Side-chain swaps in a minibinder against an antibiotic biosynthesis monooxygenase

The target, an antibiotic biosynthesis monooxygenase from Hyphomonadaceae, had the sequence: MSPFYLFAEISPKPEHFEEARDAVMSIVQQTRDEPGCERFDLFENEAEHRLYLFEEWRDQADLDAHYEKPYTAEVFSKYENWLLRAPAVSKMQKRA

The starting binder, of 86 residues, was: MRELIRALEELLELIENGEPVESIRTYAIMIYHKFKKEPIPESVFERFRRRLGSAVGGLDADPNRPIDIAAARRQTKELLAAFRNA

Predicted complex (target, then binder):
């Protein structure tokens, strides 16, 4: 199984930007400790109210397990009401 | 229920617009986690989880099975029809 990468663009409502950032910040270390999580990096553009995640996963089973973790579930449940639009998520392969 | 219908309508829009598979999967999972905490009937969640989970994965699907976009579209439409008539 080749590892794969995710790039996610998260667009919080401006009034929920800090809450959305804090929620994902609170799970960064736990996520990095999960089996098969090779990278979980959070980026922000505060002026534009954008959050970005750059992730690397060993295989799909490990990513699916991450989606079921209680701490991930909590973030997802909050995000459904906090975002301007659904996250834009791309699965990518490293080329260089 | 109104919020769930609205969320499923957005999911269907992602599918119809040909958005990336991972965007569709992620949003379906967000819907699941949001609404399993809501006071809606358990049978509604079982129907959502079973039908949509099979198509998009990550809810209780085989992690090695490819996402079936055609099935996801069909199942989302069927869920909307059922819930709008309930």
């Amino acid at each position: 199984m080749s590892p794969f990468y995710l790039f996610a663009e998260i667009s919080p409502k401006p009034e929920h930007f800090e809450e959305a950032r804090d929620a994902v910040m609170s799970i960064v270390q736990q996520t990095r400790d999960e089996p098969g999580c090779e990278r979980f990096d959070l980026f922000e553009n505060e002026a534009e109210h954008r959050l970005y995640l750059f992730e690397e996963w060993r295989d799909q089973a490990d990513l699916d397990a991450h989606y079921e973790k209680p701490y991930t579930a909590e973030v997802f449940s909050k995000y459904e009401n906090w975002l301007l639009r659904a996250p834009a998520v791309s699965k990518m392969q490293k080329r260089a | 229920m109104r919020e769930l219908i609205r969320a499923l309508e957005e999911l269907l829009e992602l599918i119809e617009n040909g958005e990336p598979v991972e965007s569709i999967r992620t949003y379906a999972i967000m819907i699941y986690h949001k609404f399993k905490k809501e006071p809606i009937p358990e049978s509604v969640f079982e129907r959502f989880r079973r039908r949509l989970g099979s198509a998009v994965g990550g809810l209780d699907a085989d992690p090695n099975r490819p996402i079936d976009i055609a099935a996801a579209r069909r199942q989302t439409k069927e869920l909307l029809a059922a819930f709008r008539n309930a």

The site comprised a helical stretch of the target from Q60 to N81, a loop containing A86 and P87, and a strand containing V89 and K91. The binder met it mainly through helix 2, from E22 to K37, with additional contacts from helix 1 and a loop. All structures were predictions, and the effect of each swap on binding was likewise computed rather than measured. Swaps always refer to binder residues, and each mutant was built from, and compared with, the best design so far.

With A7R+E22L+S23K, computed binding went down sharply. Binder A7 had only grazed target E80, whereas E22 had rested on target V89 and K91, and S23 had hydrogen-bonded to the V89 backbone. A long lysine may fit poorly so near the strand, but the mutant could not be placed reliably and no single swap could be blamed.

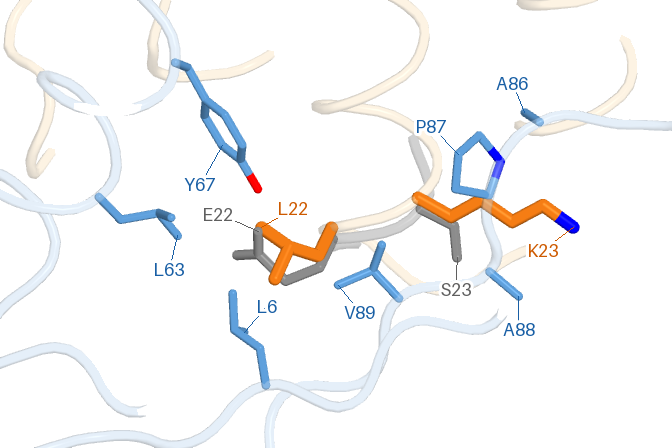
E22L and S23K near target A86, P87, A88 and V89, with old side chains in gray, new ones in orange and target residues in blue. These views use one predicted model apiece and draw its polar contacts as dashes; only those that persist from model to model count as bonds in the text.

D60G raised computed binding and was carried forward. This loop aspartate had made no lasting contact; the glycine just brushed target E68, and binder P63 now lay against target D64. Removing a negative charge near these acidic residues may have helped, as may the added flexibility.

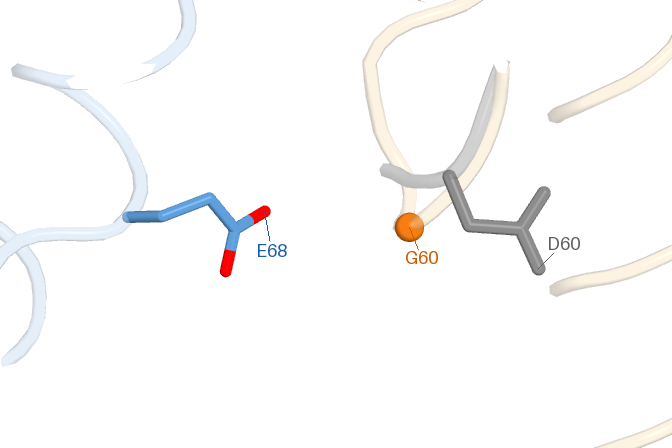
D60G beside target E68.

Computed binding went down with H33M. The histidine had packed against target A73 and F76 and hydrogen-bonded to the backbone of Y67. Methionine kept the packing but lost the bond, suggesting that a purely hydrophobic side chain did only part of the job.

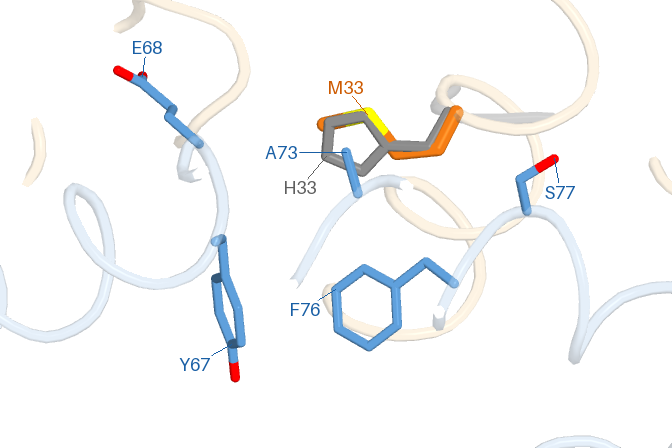
H33M with target Y67, A73 and F76.

E22G+S23V+K37T brought a large drop in computed binding, and no dependable pose emerged. The swaps removed the side chains that had touched target V89 and K91, bonded to the V89 backbone, and formed a salt bridge with target E74, respectively. Any of these losses could have contributed.

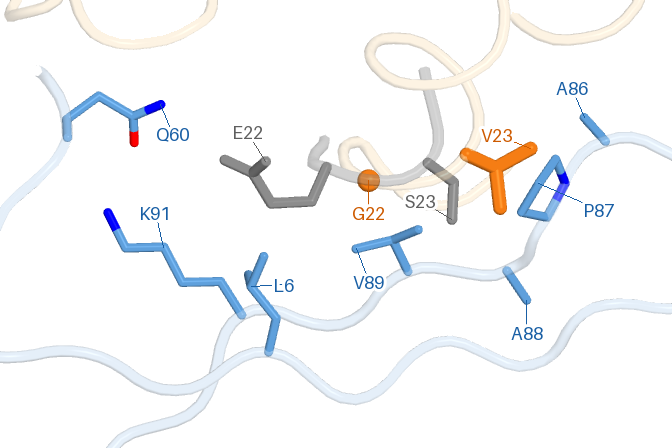
S23V and E22G near target A88, V89 and K91.

For E22D+M30V+N64R, computed binding fell steeply. The aspartate preserved the contacts of position 22, and the arginine turned a glancing loop contact into a salt bridge with target D64. However, M30 had reached target F76, Y79, E80 and P87, while valine reached only F76 and E80. Poorer filling of this largely hydrophobic patch was a plausible cause, though it was not tested alone.

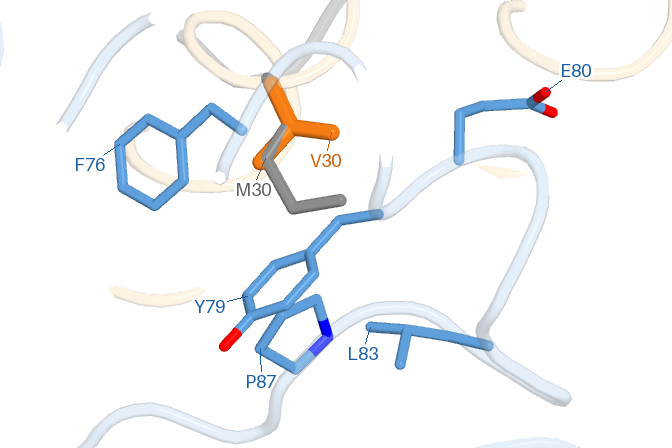
M30V with target F76, Y79, E80 and P87.

T26W+I29L+K34N lowered computed binding greatly. Leucine matched the contacts of isoleucine with target Y67 and F76. Tryptophan extended beyond F76 and V89 to target Y79 and P87, which binder M30 then ceased to touch, as if crowded out. Asparagine traded the bonds of K34 to target E80 and N81 for bonds to the F76 and S77 backbone, and binder Y27 also lost its hydrogen bond to E80.

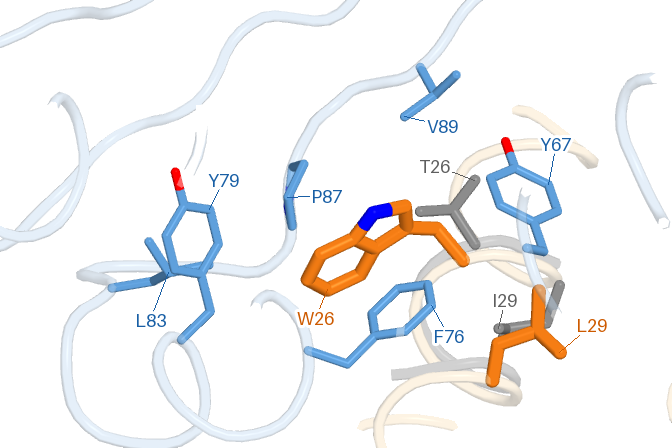
T26W and I29L with target Y67, F76, Y79, P87 and V89.

With E22A+N64G+K77R, computed binding went up, and all three swaps were retained. Alanine still touched target V89, though no longer K91. The loop glycine made a backbone hydrogen bond to target D64, which asparagine had hardly reached, while position 77, in helix 4, had no steady contact before or after. The new bond may have helped, but the contributions were not separated.

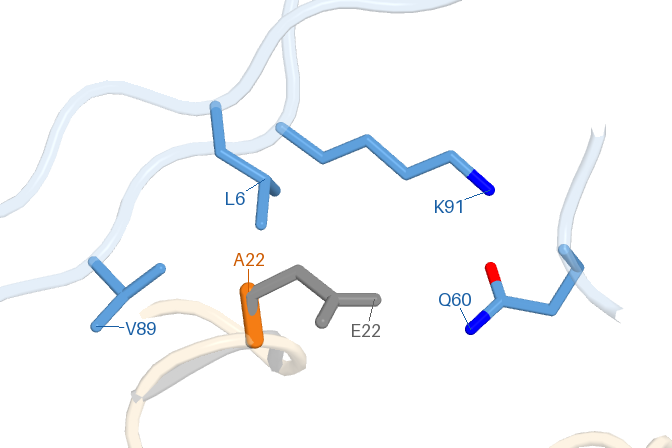
E22A near target V89 and K91.

L14I left computed binding essentially unchanged and was not kept. Both isomers lay against target A86, and minor gains elsewhere, such as binder M30 touching target L83, brought no evident benefit.

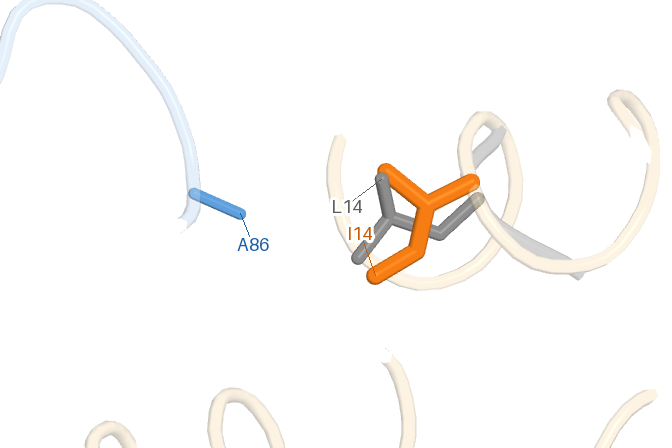
L14I beside target A86.

Computed binding went far down for L14H+M30V, whose placement on the target was uncertain. A more polar residue replaced the leucine against target A86, and the methionine spanning target F76 to P87 was again shortened. Either change might have weakened the hydrophobic packing.

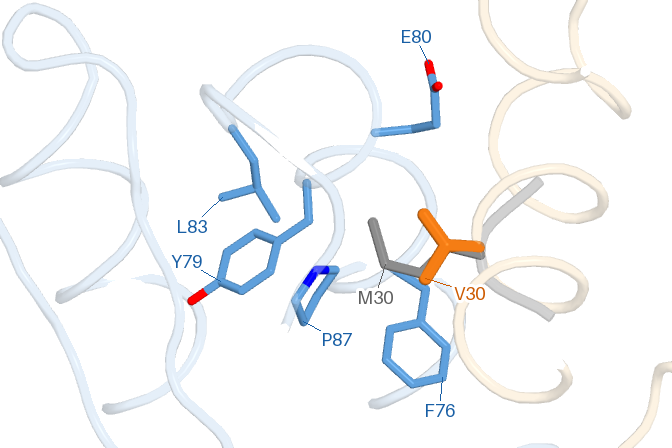
M30V, with the mutant laid onto the earlier design's pose, near target F76, Y79, E80 and P87.

K34T alone cut computed binding sharply. Lysine had formed a salt bridge with target E80 and a hydrogen bond with N81, whereas threonine merely touched E80. Like the earlier asparagine, it was short and uncharged, so the position appeared to need reach and a positive charge.

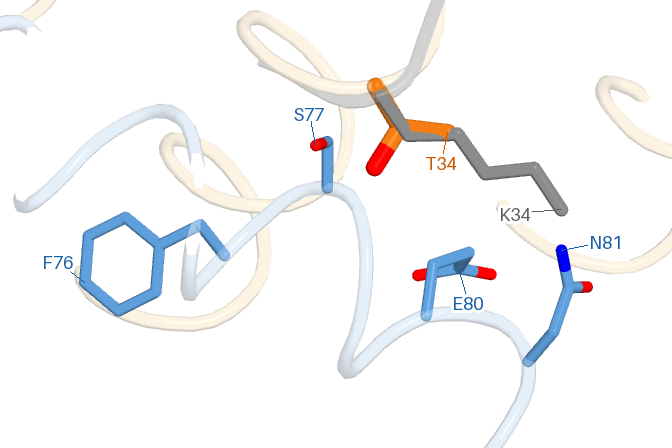
K34T with target S77, E80 and N81.

T26L+Y27P sent computed binding steeply down and yielded no credible pose. T26 had sat against target F76 and V89, while Y27 had bonded to target E80 and covered A86. Proline cannot supply that bond and tends to disrupt helices, although the larger leucine may also have contributed.

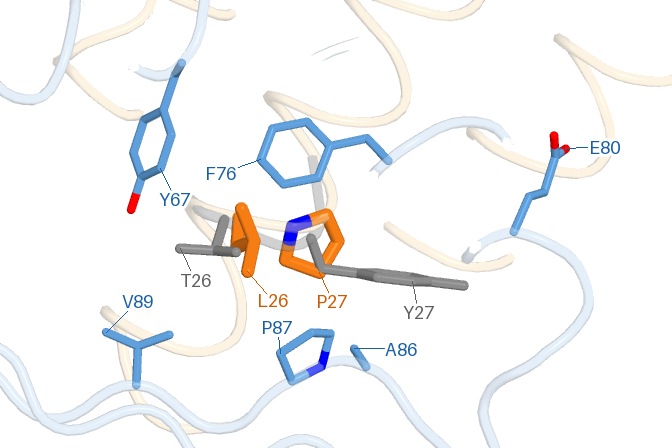
T26L and Y27P near target F76, E80, A86 and V89.

Computed binding held about level with T26V+G58N, and neither swap was adopted. Valine, similar in shape to threonine, kept target F76 and V89 and added Y67. In the loop, asparagine bonded to target E68 and the D64 backbone, where glycine had scarcely touched E68, but binder P63 lost its contact with D64. Gains and losses may have cancelled.

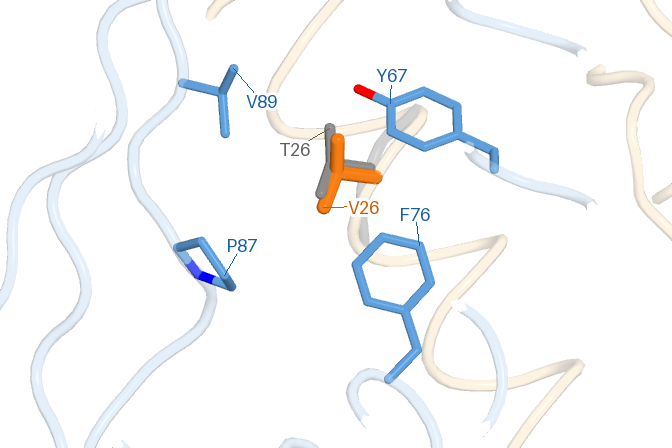
T26V with target Y67, F76 and V89.

M30I+H33Y reduced computed binding. Tyrosine retained the histidine's packing and its bond to the target Y67 backbone, and also touched S77. Isoleucine, like valine before it, failed to reach target Y79. This pointed toward position 30, without excluding a cost from the larger ring at 33.

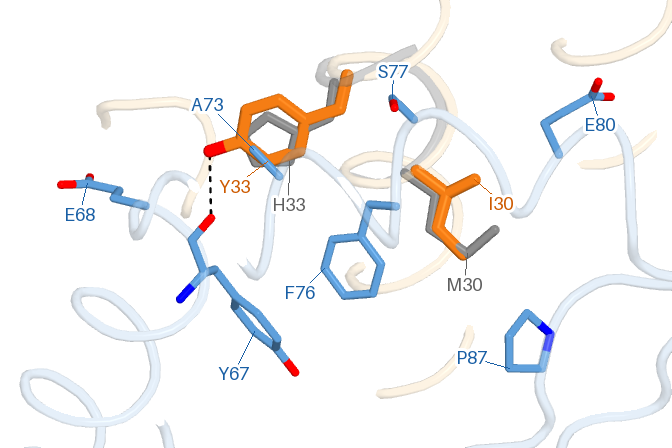
H33Y and M30I with target Y67, A73, F76, E80 and P87.

A large fall in computed binding followed A7K+H33I. Lysine remained as marginal to target E80 as alanine had been, and isoleucine, like methionine, packed without bonding to target Y67. Binder E10 and L14 also lost hold of target A86, Y27 lost its bond to target E80, and binder E38 came close to that like-charged residue. Together these changes suggested a shift of the whole binder.

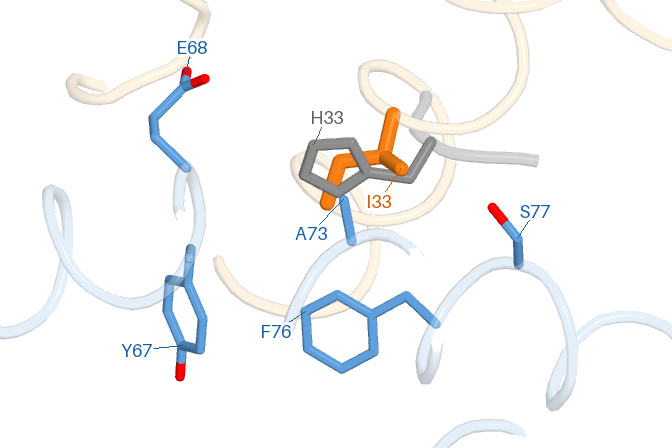
H33I with target Y67, A73 and F76.

S23V, made on its own, drove computed binding far down. Valine packed against target A88 and V89 but had no hydroxyl to bond to the V89 backbone. Together with the earlier mutants at this position, this suggested that the strand favored a small polar partner over additional bulk.

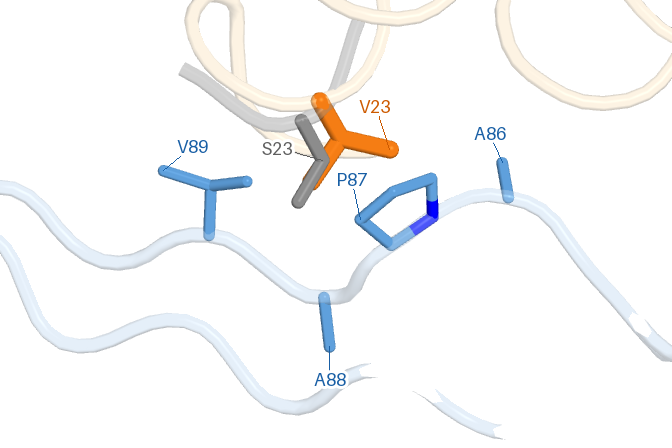
S23V with target A88 and V89.

I29Y+P63K increased computed binding and became the best design so far. Tyrosine kept the packing against target Y67 and F76 and added packing and a hydrogen bond with E68. Where proline had touched only target D64, lysine lay along A61, D64 and A65 and formed a salt bridge with E68. Binder R25 also reached target Q60, and T26 bonded to Y67. Both swaps suited this acidic surface, and neither could be credited alone.

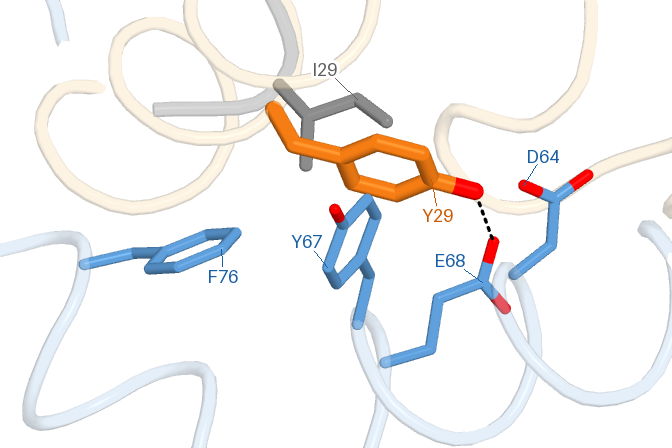
I29Y with target D64, Y67, E68 and F76.

With Y29G, computed binding went down heavily. Glycine gave up target Y67 and E68 and hardly met F76, and the salt bridge from binder K63 to E68 disappeared too. The ring evidently supported neighboring contacts, though glycine may also have loosened the helix.

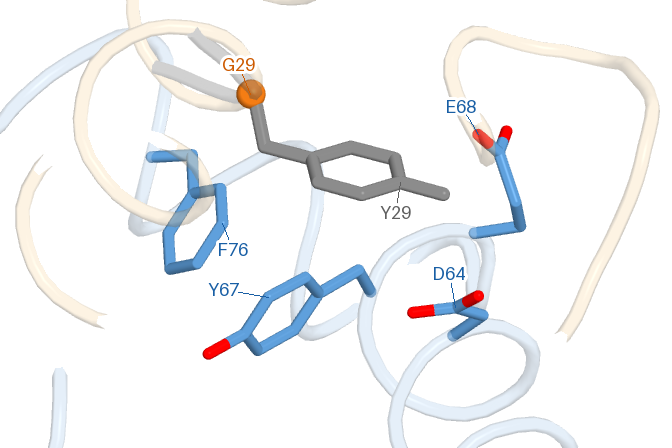
Y29G with target Y67, E68 and F76.

E10L+K34Y caused a steep decline in computed binding, leaving no trustworthy pose. Leucine could not reproduce the hydrogen bond from E10 to the target A86 backbone, nor tyrosine the salt bridge from K34 to target E80. The result agreed with the other swaps at 34 but did not isolate the role of E10.

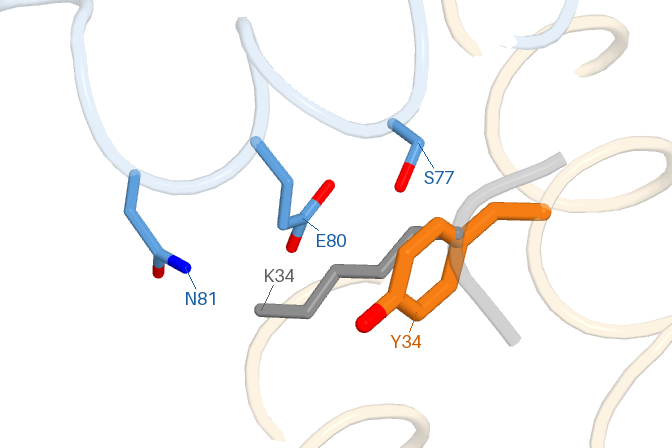
K34Y near target S77, E80 and N81.

The best design overall carried E22A+I29Y+D60G+P63K+N64G+K77R. Its computed binding was far above that of the start, and its interface was predicted with confidence. Its sequence was: MRELIRALEELLELIENGEPVASIRTYAYMIYHKFKKEPIPESVFERFRRRLGSAVGGLGADKGRPIDIAAARRQTRELLAAFRNA

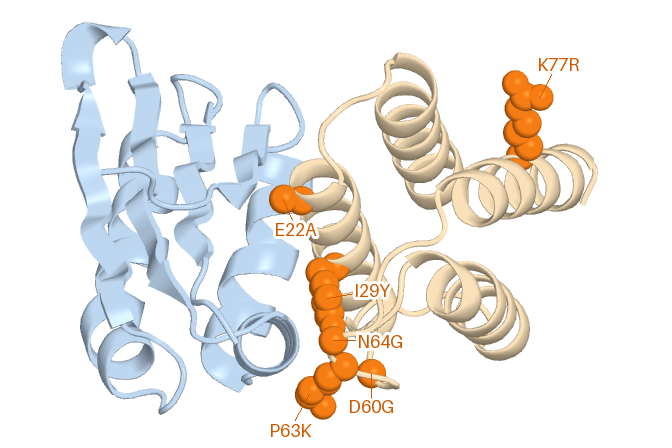
The final complex, with the target in pale blue, the binder in pale orange and side chains that differ from the start as orange spheres.

The predictions favored a binder whose helix 2 covered the hydrophobic surface around target F76 and was anchored by polar bonds on either side. Single swaps gave the clearest support for a small hydroxyl at binder position 23 against the V89 backbone, a substantial side chain such as tyrosine at 29, a hydrogen-bonding ring at 33, and a long cation at 34 facing E80. Combined swaps suggested keeping a compact residue at 26, tyrosine at 27 and methionine at 30, while leucine or isoleucine served at 14. Beside target D64 and E68, the preferred binder loop had glycines at 60 and 64 and lysine at 63. The predictions argued against an acid at 60, shortened side chains at 29, 30 or 34, probably bulk at 26, and above all the exchange of polar anchors for packing alone.